# Mutating a nanobody against aryl-sulfate sulfotransferase

The target is aryl-sulfate sulfotransferase from Alphaproteobacteria.

Target sequence: MLKKRSFTIQGHRTSVALEPEFWAAFDEAVAHDRITPTGWITQLDEARSTPLASAIRVELLRRAGLKLKQVQPDQ

Starting nanobody, numbered sequentially along the chain: EVQLVESGGGLVQPGRSLTLSCAASGFTISGYVMGWYRQAPGKQRELVAAIFKDTTDYADSVKGRFTISRDNAKNSIYLQMNSLRPEDTALYYCAAFNFTTKADYWGQGTQVTVSS

Backbone model:
Amino acid sequence: MLKKRSFTIQGHRTSVALEPEFWAAFDEAVAHDRITPTGWITQLDEARSTPLASAIRVELLRRAGLKLKQVQPDQ
Amino acid sequence: EVQLVESGGGLVQPGRSLTLSCAASGFTISGYVMGWYRQAPGKQRELVAAIFKDTTDYADSVKGRFTISRDNAKNSIYLQMNSLRPEDTALYYCAAFNFTTKADYWGQGTQVTVSS
């Protein structure tokens, strides 16, 4: 089930709907980067070439995949 | 008990196709980031493809040639590998990551060898 959060991006109210697991990953990314939730989304919105929710999901997935690469289960 | 079991590896000629499978047990894949990683001799392990819900991501070197997919009913993920090249030769691992628990699981890998 998608959960919505609203943000004001460059003077416009924008609603983003993501799965709860993606929102959990978003909250961690915001904390890790030490910026505001709106600041995090604004940076991605300025760089994207795809719909905003899709760009957010791909970035969060990319971060998760890089974390798995760094963790070595057999050493 | 959690297990990830890869299958479908083998020796294939360049330009051919191969499908890898990863069957998960002990957890439901729909709640996990699932991914394929590969490690060639003398190289670091690298991400090949990842999937969570309907979102996918790929390494640049495989975009357009490889497709990750999942089948929740079979609790499995797949990697369709087309237009295989010698540089795709590697041990391919299935892995899972949970955003909430931070648990990660790895399979033992399946070998893919692309050679004349």
């Amino acid at each position: 089930m998608l959960k919505k959060r609203s943000f004001t991006i460059q003077g416009h109210r924008t609603s983003v709907a993501l799965e709860p697991e993606f929102w959990a990953a978003f909250d961690e990314a915001v904390a890790h980067d030490r910026i505001t939730p709106t600041g995090w989304i604004t940076q991605l919105d300025e760089a994207r070439s795809t719909p905003l929710a899709s760009a957010i999901r791909v970035e969060l997935l990319r971060r998760a995949g890089l974390k798995l690469k760094q963790v070595q289960p057999d050493q | 008990e959690v297990q990830l079991v890869e299958s479908g590896g083998g020796l294939v000629q360049p330009g051919r196709s191969l499908t890898l499978s990863c069957a998960a047990s002990g957890f439901t894949i729909s709640g996990y980031v699932m991914g394929w990683y590969r490690q060639a001799p003398g190289k670091q392990r690298e991400l090949v493809a990842a999937i969570f819900k309907d979102t996918t991501d790929y390494a640049d070197s495989v975009k357009g040639r490889f497709t990750i997919s999942r089948d929740n009913a079979k609790n499995s993920i797949y990697l369709q590998m087309n237009s295989l090249r010698p540089e795709d030769t590697a041990l391919y691992y299935c892995a899972a990551f949970n955003f909430t628990t931070k648990a990660d699981y790895w399979g033992q890998g399946t070998q893919v060898t692309v050679s004349s």

All structures and changes in binding described here are computed predictions, not measurements.

## Round 1: T55→Y

Problem: The binder's T55, in CDR2, rests against target R57, V58 and L61. What happens when a large aromatic tyrosine takes its place?

Solution: The mutation is predicted to destabilize the complex, so the starting design remains the current lead. No reliable pose emerges, though the ring may be too bulky for this spot on the target helix.

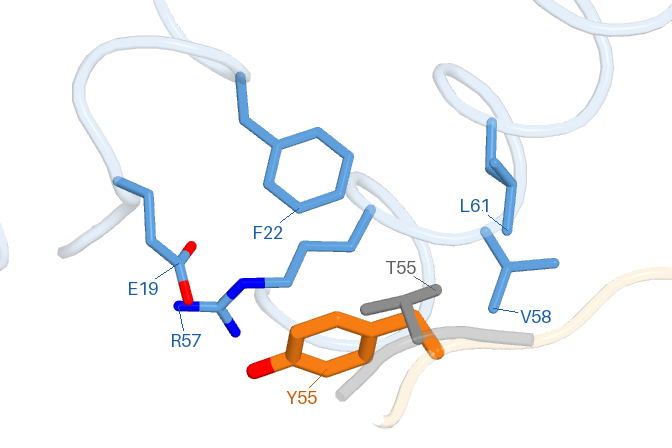
T55→Y, with the old side chain in gray, the new one in orange, and target E19, F22, R57, V58 and L61 in blue. Each close-up shows one of several predicted models, with close polar atoms joined by dashes; the text counts only contacts that most of the models share.

## Round 2: T55→S

Problem: Serine keeps the hydroxyl of binder T55 and drops its methyl group. Does that matter beside target R57, V58 and L61?

Solution: It does, and the predicted destabilization is large. The binder cannot be placed with confidence, but the result suggests that the methyl supplies important nonpolar packing.

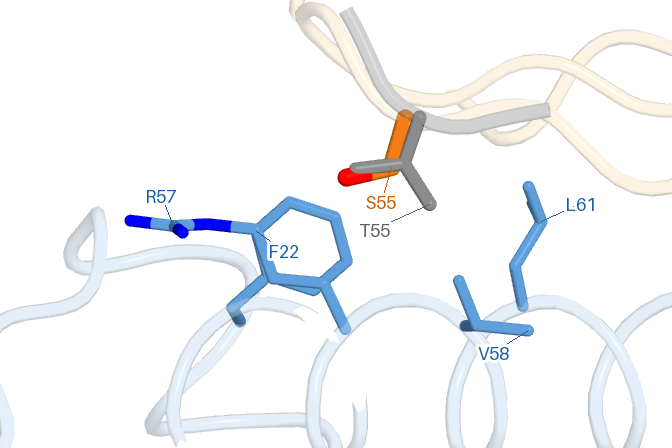
T55→S beside target F22, R57, V58 and L61.

## Round 3: F99→N

Problem: In the binder's CDR3, F99 lies against target E21, A25 and A64. How does a smaller, polar asparagine fare there?

Solution: Asparagine is predicted to destabilize the complex severely. Its contacts are uncertain for lack of a dependable pose. An amide is probably a poor partner for two alanines, which offer no side-chain hydrogen bonds.

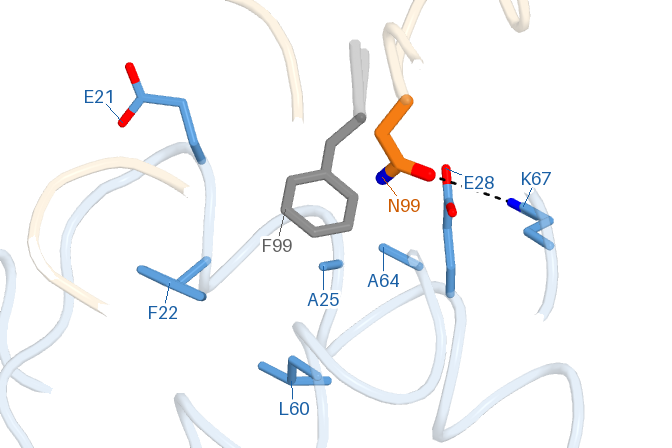
F99→N among target residues including E21, F22, A25 and A64.

## Round 4: D104→A

Problem: The binder's D104, also in CDR3, touches target L68 and V71. What follows from trimming it to alanine?

Solution: The change is predicted to stabilize the complex greatly, and D104→A enters the current lead. A104 touches only target V71, while binder A95 gains contact with target L68 and binder W106 with target K69. Burying a carboxylate beside hydrophobic residues is costly, so removing it probably lets the surrounding surfaces settle together.

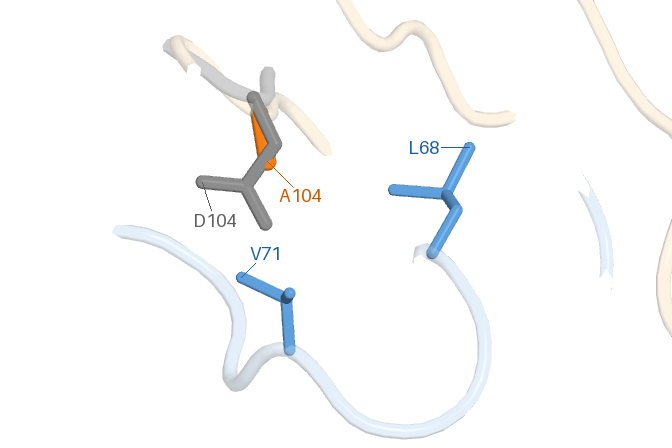
D104→A next to target L68 and V71.

## Round 5: F52→R

Problem: The ring of binder F52, in CDR2, meets target E21 and F22. How does a positively charged arginine compare?

Solution: It is predicted to destabilize the complex. R52 keeps target F22 and forms a salt bridge with E19, but sits near the target's positive R57. The pose shifts, and binder Y37 moves its hydrogen bond from the backbone of target G65 to that of L61. Repulsion and the loss of the ring may outweigh the new ion pair.

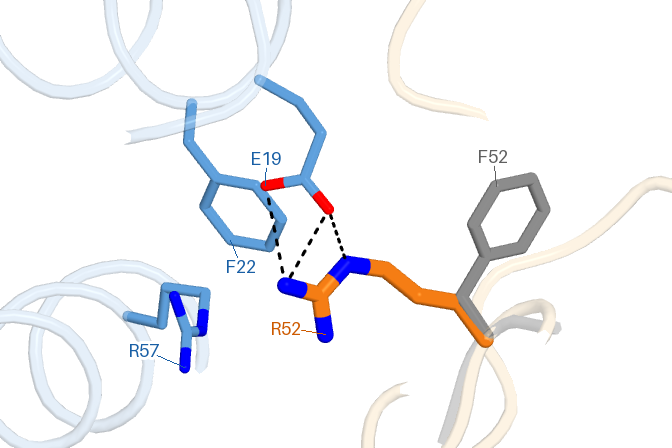
F52→R near target E19, F22 and R57, with the old binder laid onto the new pose.

## Round 6: F99→M

Problem: In the current lead, binder F99 contacts target E21, F22, A25 and A64. What does a flexible methionine do here?

Solution: Methionine is predicted to stabilize the complex, and F99→M is carried forward. It keeps target E21, F22 and A64 while giving up A25. Unlike asparagine, it preserves nonpolar character, and it may adapt to the surface better than a rigid ring.

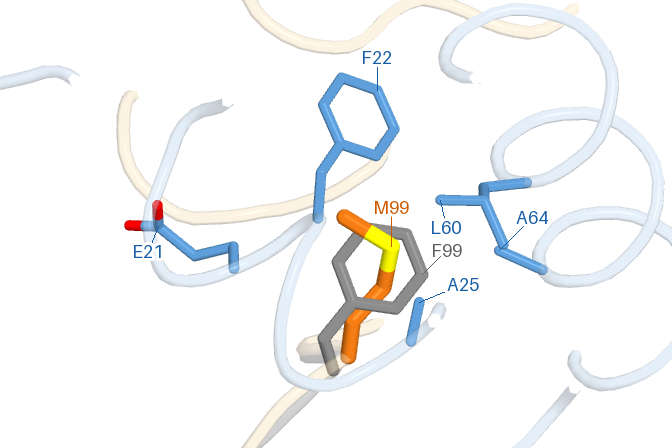
F99→M with target E21, F22, A25, L60 and A64.

## Round 7: T55→E

Problem: Binder T55 now sits among target F22, R57, V58 and L61. What comes of placing a glutamate near that arginine?

Solution: Strong destabilization is predicted. E55 touches only target R57, without a salt bridge, and binder L47 loses target G65. A charged group seems ill suited to this largely hydrophobic patch, even with an opposite charge nearby.

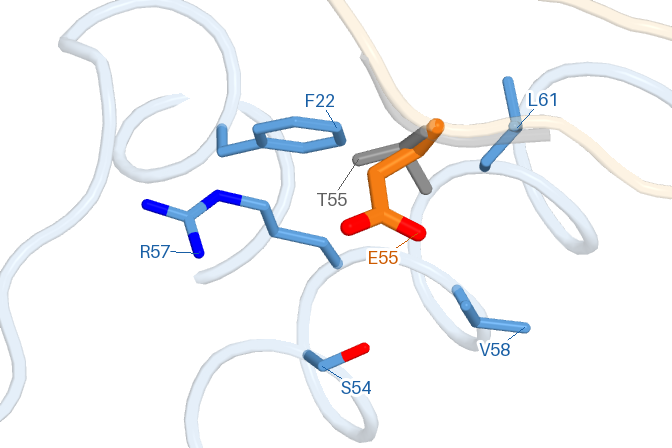
T55→E with target F22, S54, R57, V58 and L61.

## Round 8: T55→I

Problem: Isoleucine branches like binder T55 but is larger and has no hydroxyl. How does it suit target F22, R57, V58 and L61?

Solution: This mutation is predicted to destabilize the complex. I55 keeps the same partners and binder K53 gains target E19, so the contacts do not explain the loss. Threonine may simply have the best balance of size and polarity among the residues tried.

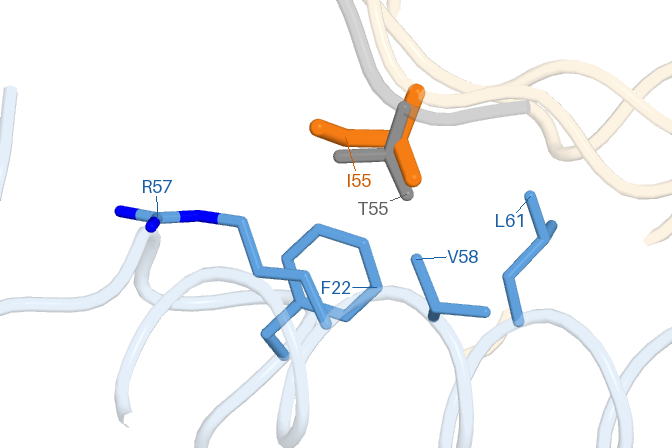
T55→I against target F22, R57, V58 and L61.

## Round 9: A95→L

Problem: At the base of CDR3, binder A95 touches target L68. What if it grows into a leucine?

Solution: The complex is predicted to be greatly destabilized. L95 finds no lasting target contact, and the binder shifts. Its Y37 loses target L68 and K69 and trades the backbone hydrogen bond at G65 for one at L61. The original arrangement probably has no room for leucine.

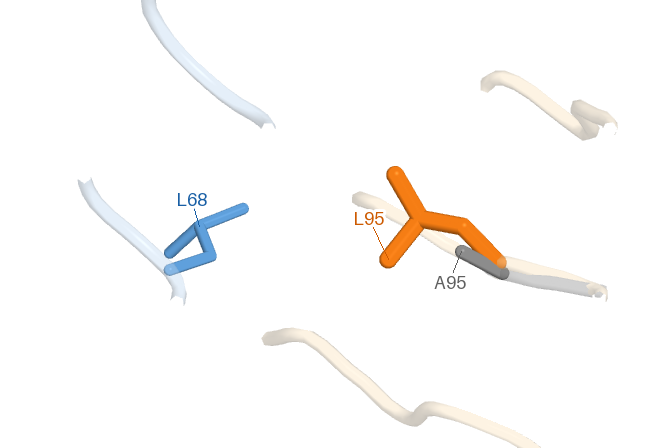
A95→L and target L68, with the old binder laid onto the new pose.

## Round 10: F52→K

Problem: Lysine offers a positive charge on a slender chain. Can it stand in for binder F52 against target E21 and F22?

Solution: Lysine is predicted to destabilize the complex sharply. K52 retains only target F22, and binder M99 loses target E21. Binder K53 gains a salt bridge with target E19, which apparently cannot make up for the missing aromatic packing.

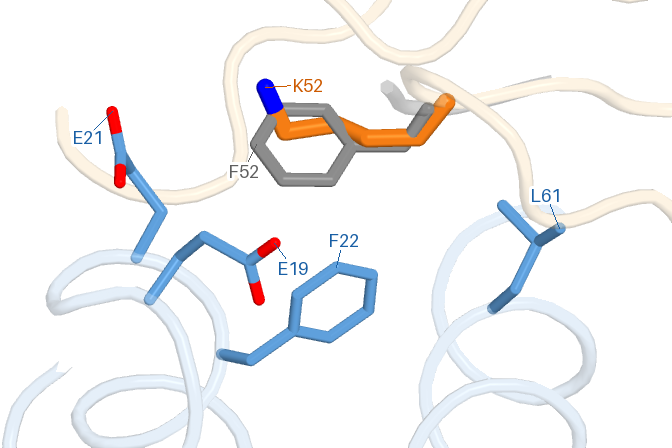
F52→K near target E19, E21, F22 and L61.

## Round 11: V33→W

Problem: The binder's V33, in CDR1, leans on target L61. What is the effect of tryptophan's much broader surface?

Solution: The prediction is a large destabilization, with no trustworthy pose to inspect. One plausible reading is that the indole cannot fit where valine meets the target helix.

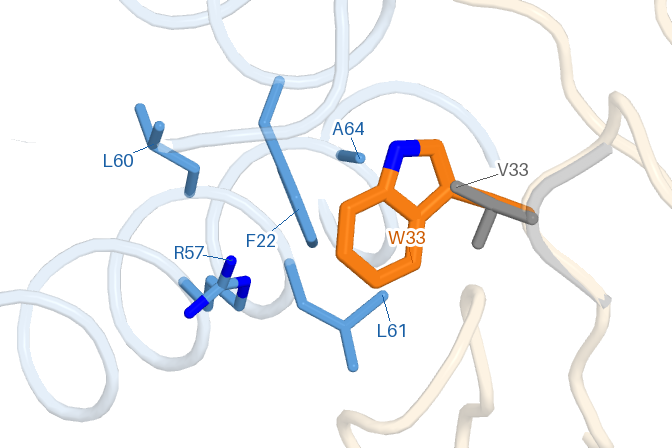
V33→W laid onto the earlier design's pose, with target F22, R57, L60, L61 and A64.

## Round 12: G31→H

Problem: Binder G31, in CDR1, has no consistent contact with the target. Does giving it a histidine side chain make a difference?

Solution: Predicted stability is about the same, and the current lead keeps glycine. H31 does form a hydrogen bond to target E21. That bond may merely replace bonds to water, yielding little net gain.

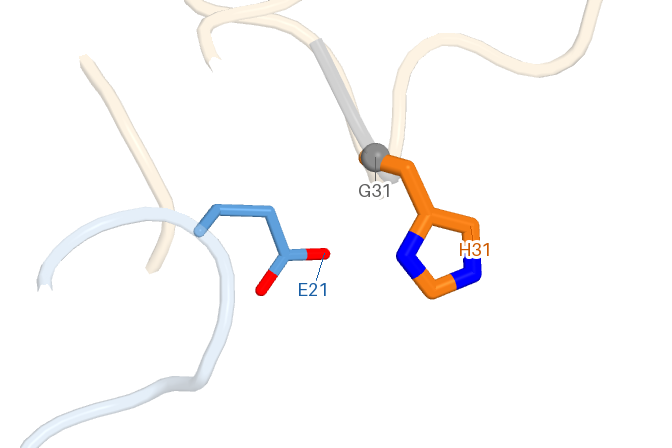
G31→H beside target E21.

## Round 13: V33→I

Problem: Isoleucine extends binder V33 by a single carbon. How does that play out next to target L61?

Solution: Even this addition is predicted to destabilize the complex. I33 keeps target L61 and also reaches A64, so lost contacts are not the explanation. Together with tryptophan, it suggests a space that valine already fills.

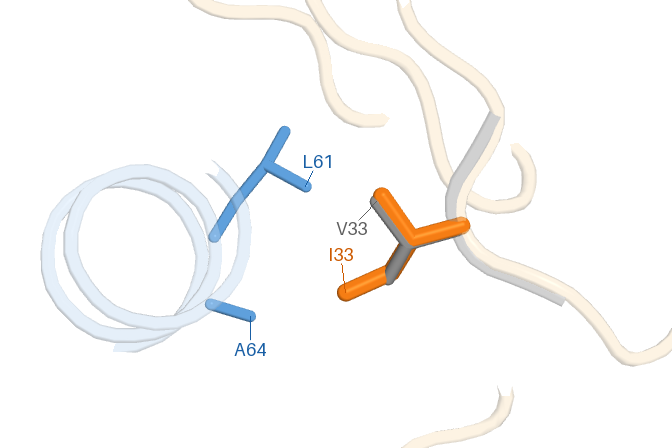
V33→I with target L61 and A64.

## Round 14: T100→I

Problem: In CDR3, binder T100 only grazes target E21 and A24. What does swapping it for isoleucine bring?

Solution: The swap is predicted to stabilize the complex, and T100→I joins the current lead. I100 now rests against target E21. The larger nonpolar side chain probably covers the carbon portion of the glutamate, a packing surface that even a charged residue offers.

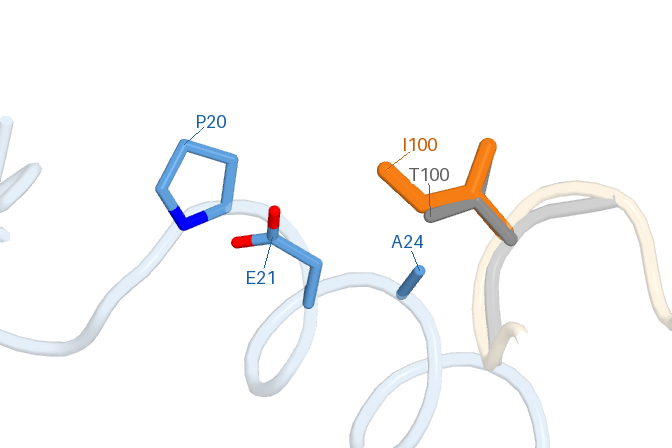
T100→I near target P20, E21 and A24.

## Round 15: A96→F

Problem: Binder A96, in CDR3, makes only glancing contact with target L68. What changes with a phenylalanine there?

Solution: The ring is predicted to destabilize the complex. F96 still hardly reaches target L68, and binder K102 now lies close to the like-charged target K67. The added bulk may disturb the loop without supplying useful packing.

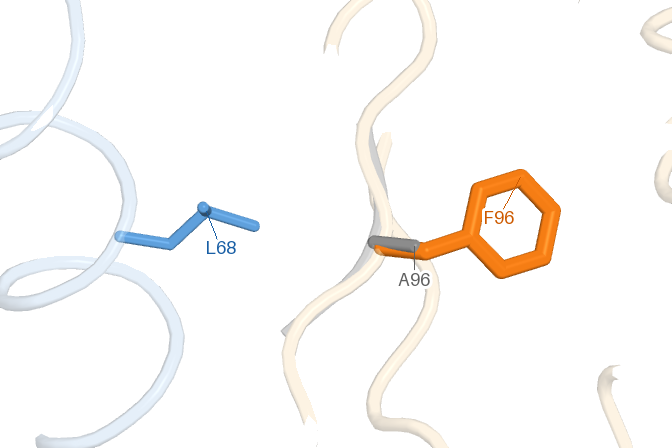
A96→F beside target L68.

## Round 16: F52→Y

Problem: Binder F52 now contacts target E19, E21 and F22. What results from keeping its ring and adding a hydroxyl?

Solution: Tyrosine is predicted to destabilize the complex. Y52 keeps target E21 and F22 and hydrogen-bonds to E21, but no longer touches E19. Farther off, binder R45 gains target P73 and binder W106 loses target Q72. The new bond may not repay the cost of accommodating the hydroxyl.

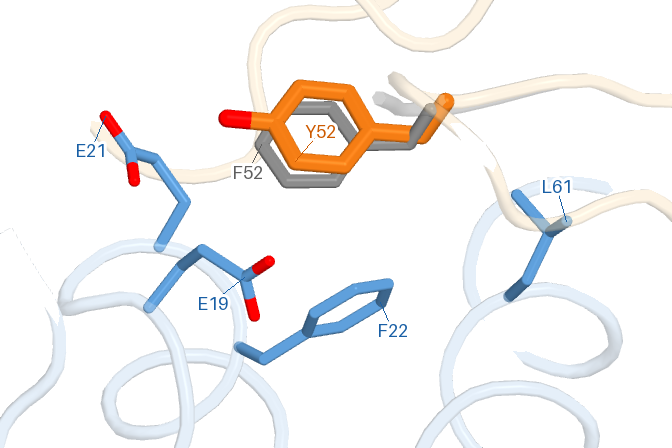
F52→Y with target E19, E21, F22 and L61.

## Round 17: F52→E

Problem: How does a negatively charged glutamate behave in place of binder F52, next to target E19, E21 and F22?

Solution: It is predicted to destabilize the complex heavily, and the binder's placement becomes uncertain. The likely cause is twofold: the ring is gone, and an acid is introduced near two target acids.

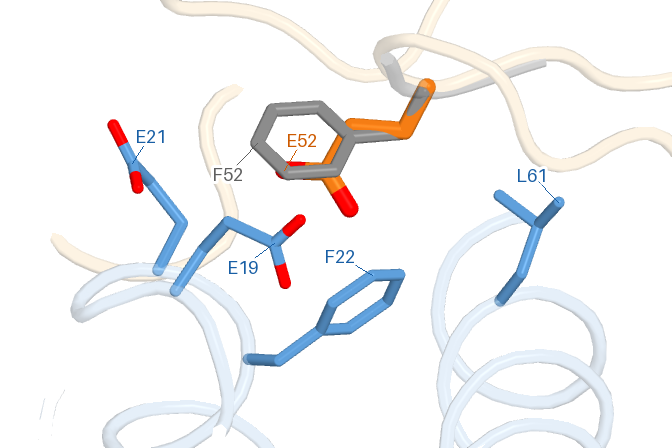
F52→E laid onto the earlier design's pose, with target E19, E21, F22 and L61.

## Round 18: G31→K

Problem: In the current lead, binder G31 just brushes target E21. What does an oppositely charged lysine do there?

Solution: It leaves predicted stability essentially unchanged and is not kept. K31 also only brushes target E21, forming no salt bridge, perhaps because it stays in solvent. Elsewhere, binder R45 gains target P73, binder W106 loses target Q72, and binder K102 nears target K67, with no evident net effect.

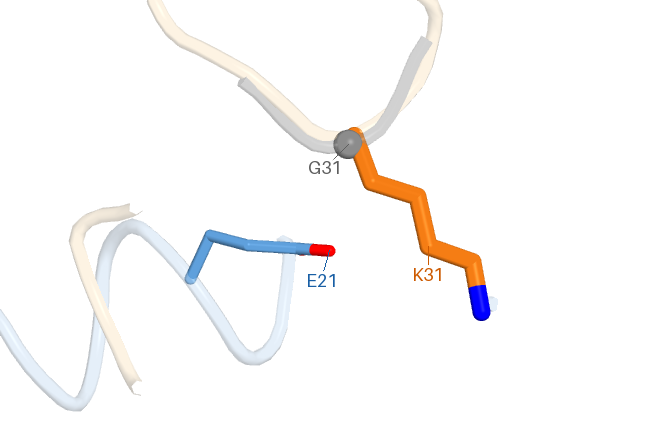
G31→K near target E21.

## Round 19: T28→S

Problem: Binder T28, in CDR1, makes no sustained target contact. Does it matter if serine removes its methyl group?

Solution: The mutation is predicted to be neutral, and the current lead stands. S28 likewise stays clear of the target, which probably explains why a swap so costly at position 55 is tolerated here.

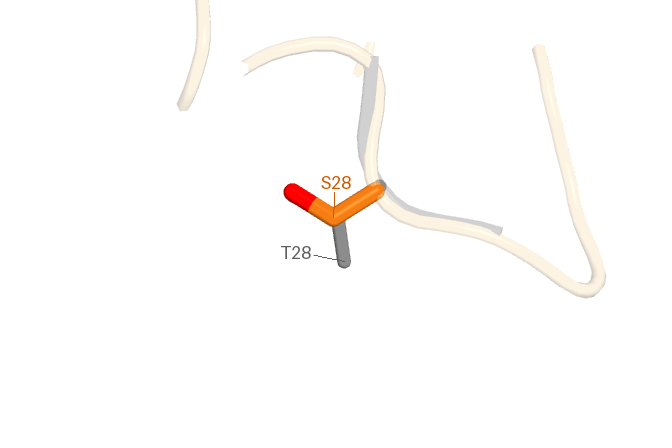
T28→S, with no target residue close enough to be drawn.

## The design with D104→A/F99→M/T100→I

The best design overall carries D104→A/F99→M/T100→I. Together these mutations are predicted to stabilize the complex greatly relative to the start, and the interface is modelled with confidence.

Final sequence: EVQLVESGGGLVQPGRSLTLSCAASGFTISGYVMGWYRQAPGKQRELVAAIFKDTTDYADSVKGRFTISRDNAKNSIYLQMNSLRPEDTALYYCAAFNMITKAAYWGQGTQVTVSS

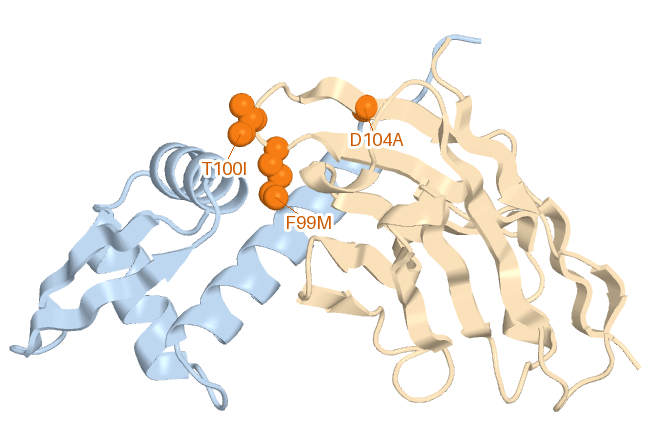
The whole final complex, with the target in pale blue, the binder in pale orange and the side chains changed by D104→A/F99→M/T100→I as orange spheres.

## What this target wants from a binder

The predictions favor a closely fitted, mostly nonpolar surface along the target helix from R57 to K69. Binder V33, A50, T55 and D57 gather around target L61, while binder Y37, A95, F97 and W106 surround target L68. Binder Y37 also hydrogen-bonds to the backbone of target G65, and binder K102 pairs with target E28, although no round tests those two binder residues directly.

Along this helix, compact side chains are favored: valine at binder position 33, threonine at 55 and alanine at 95 and 96. Beside target V71, alanine at binder position 104 is strongly preferred to aspartate.

Around target E21 and F22, the predictions favor hydrophobic packing despite the nearby acids. That means phenylalanine at binder position 52, methionine at 99 and isoleucine at 100. Binder positions 28 and 31 appear indifferent to the mutations tried.

The predictions disfavor extra bulk at binder positions 33, 55, 95 and 96, loss of the methyl at 55, a charge or hydroxyl at 52, an acid at 55 or 104, and a small polar residue at 99. A new hydrogen bond or salt bridge is not enough by itself to improve predicted binding, especially when it replaces a nonpolar side chain that already fits.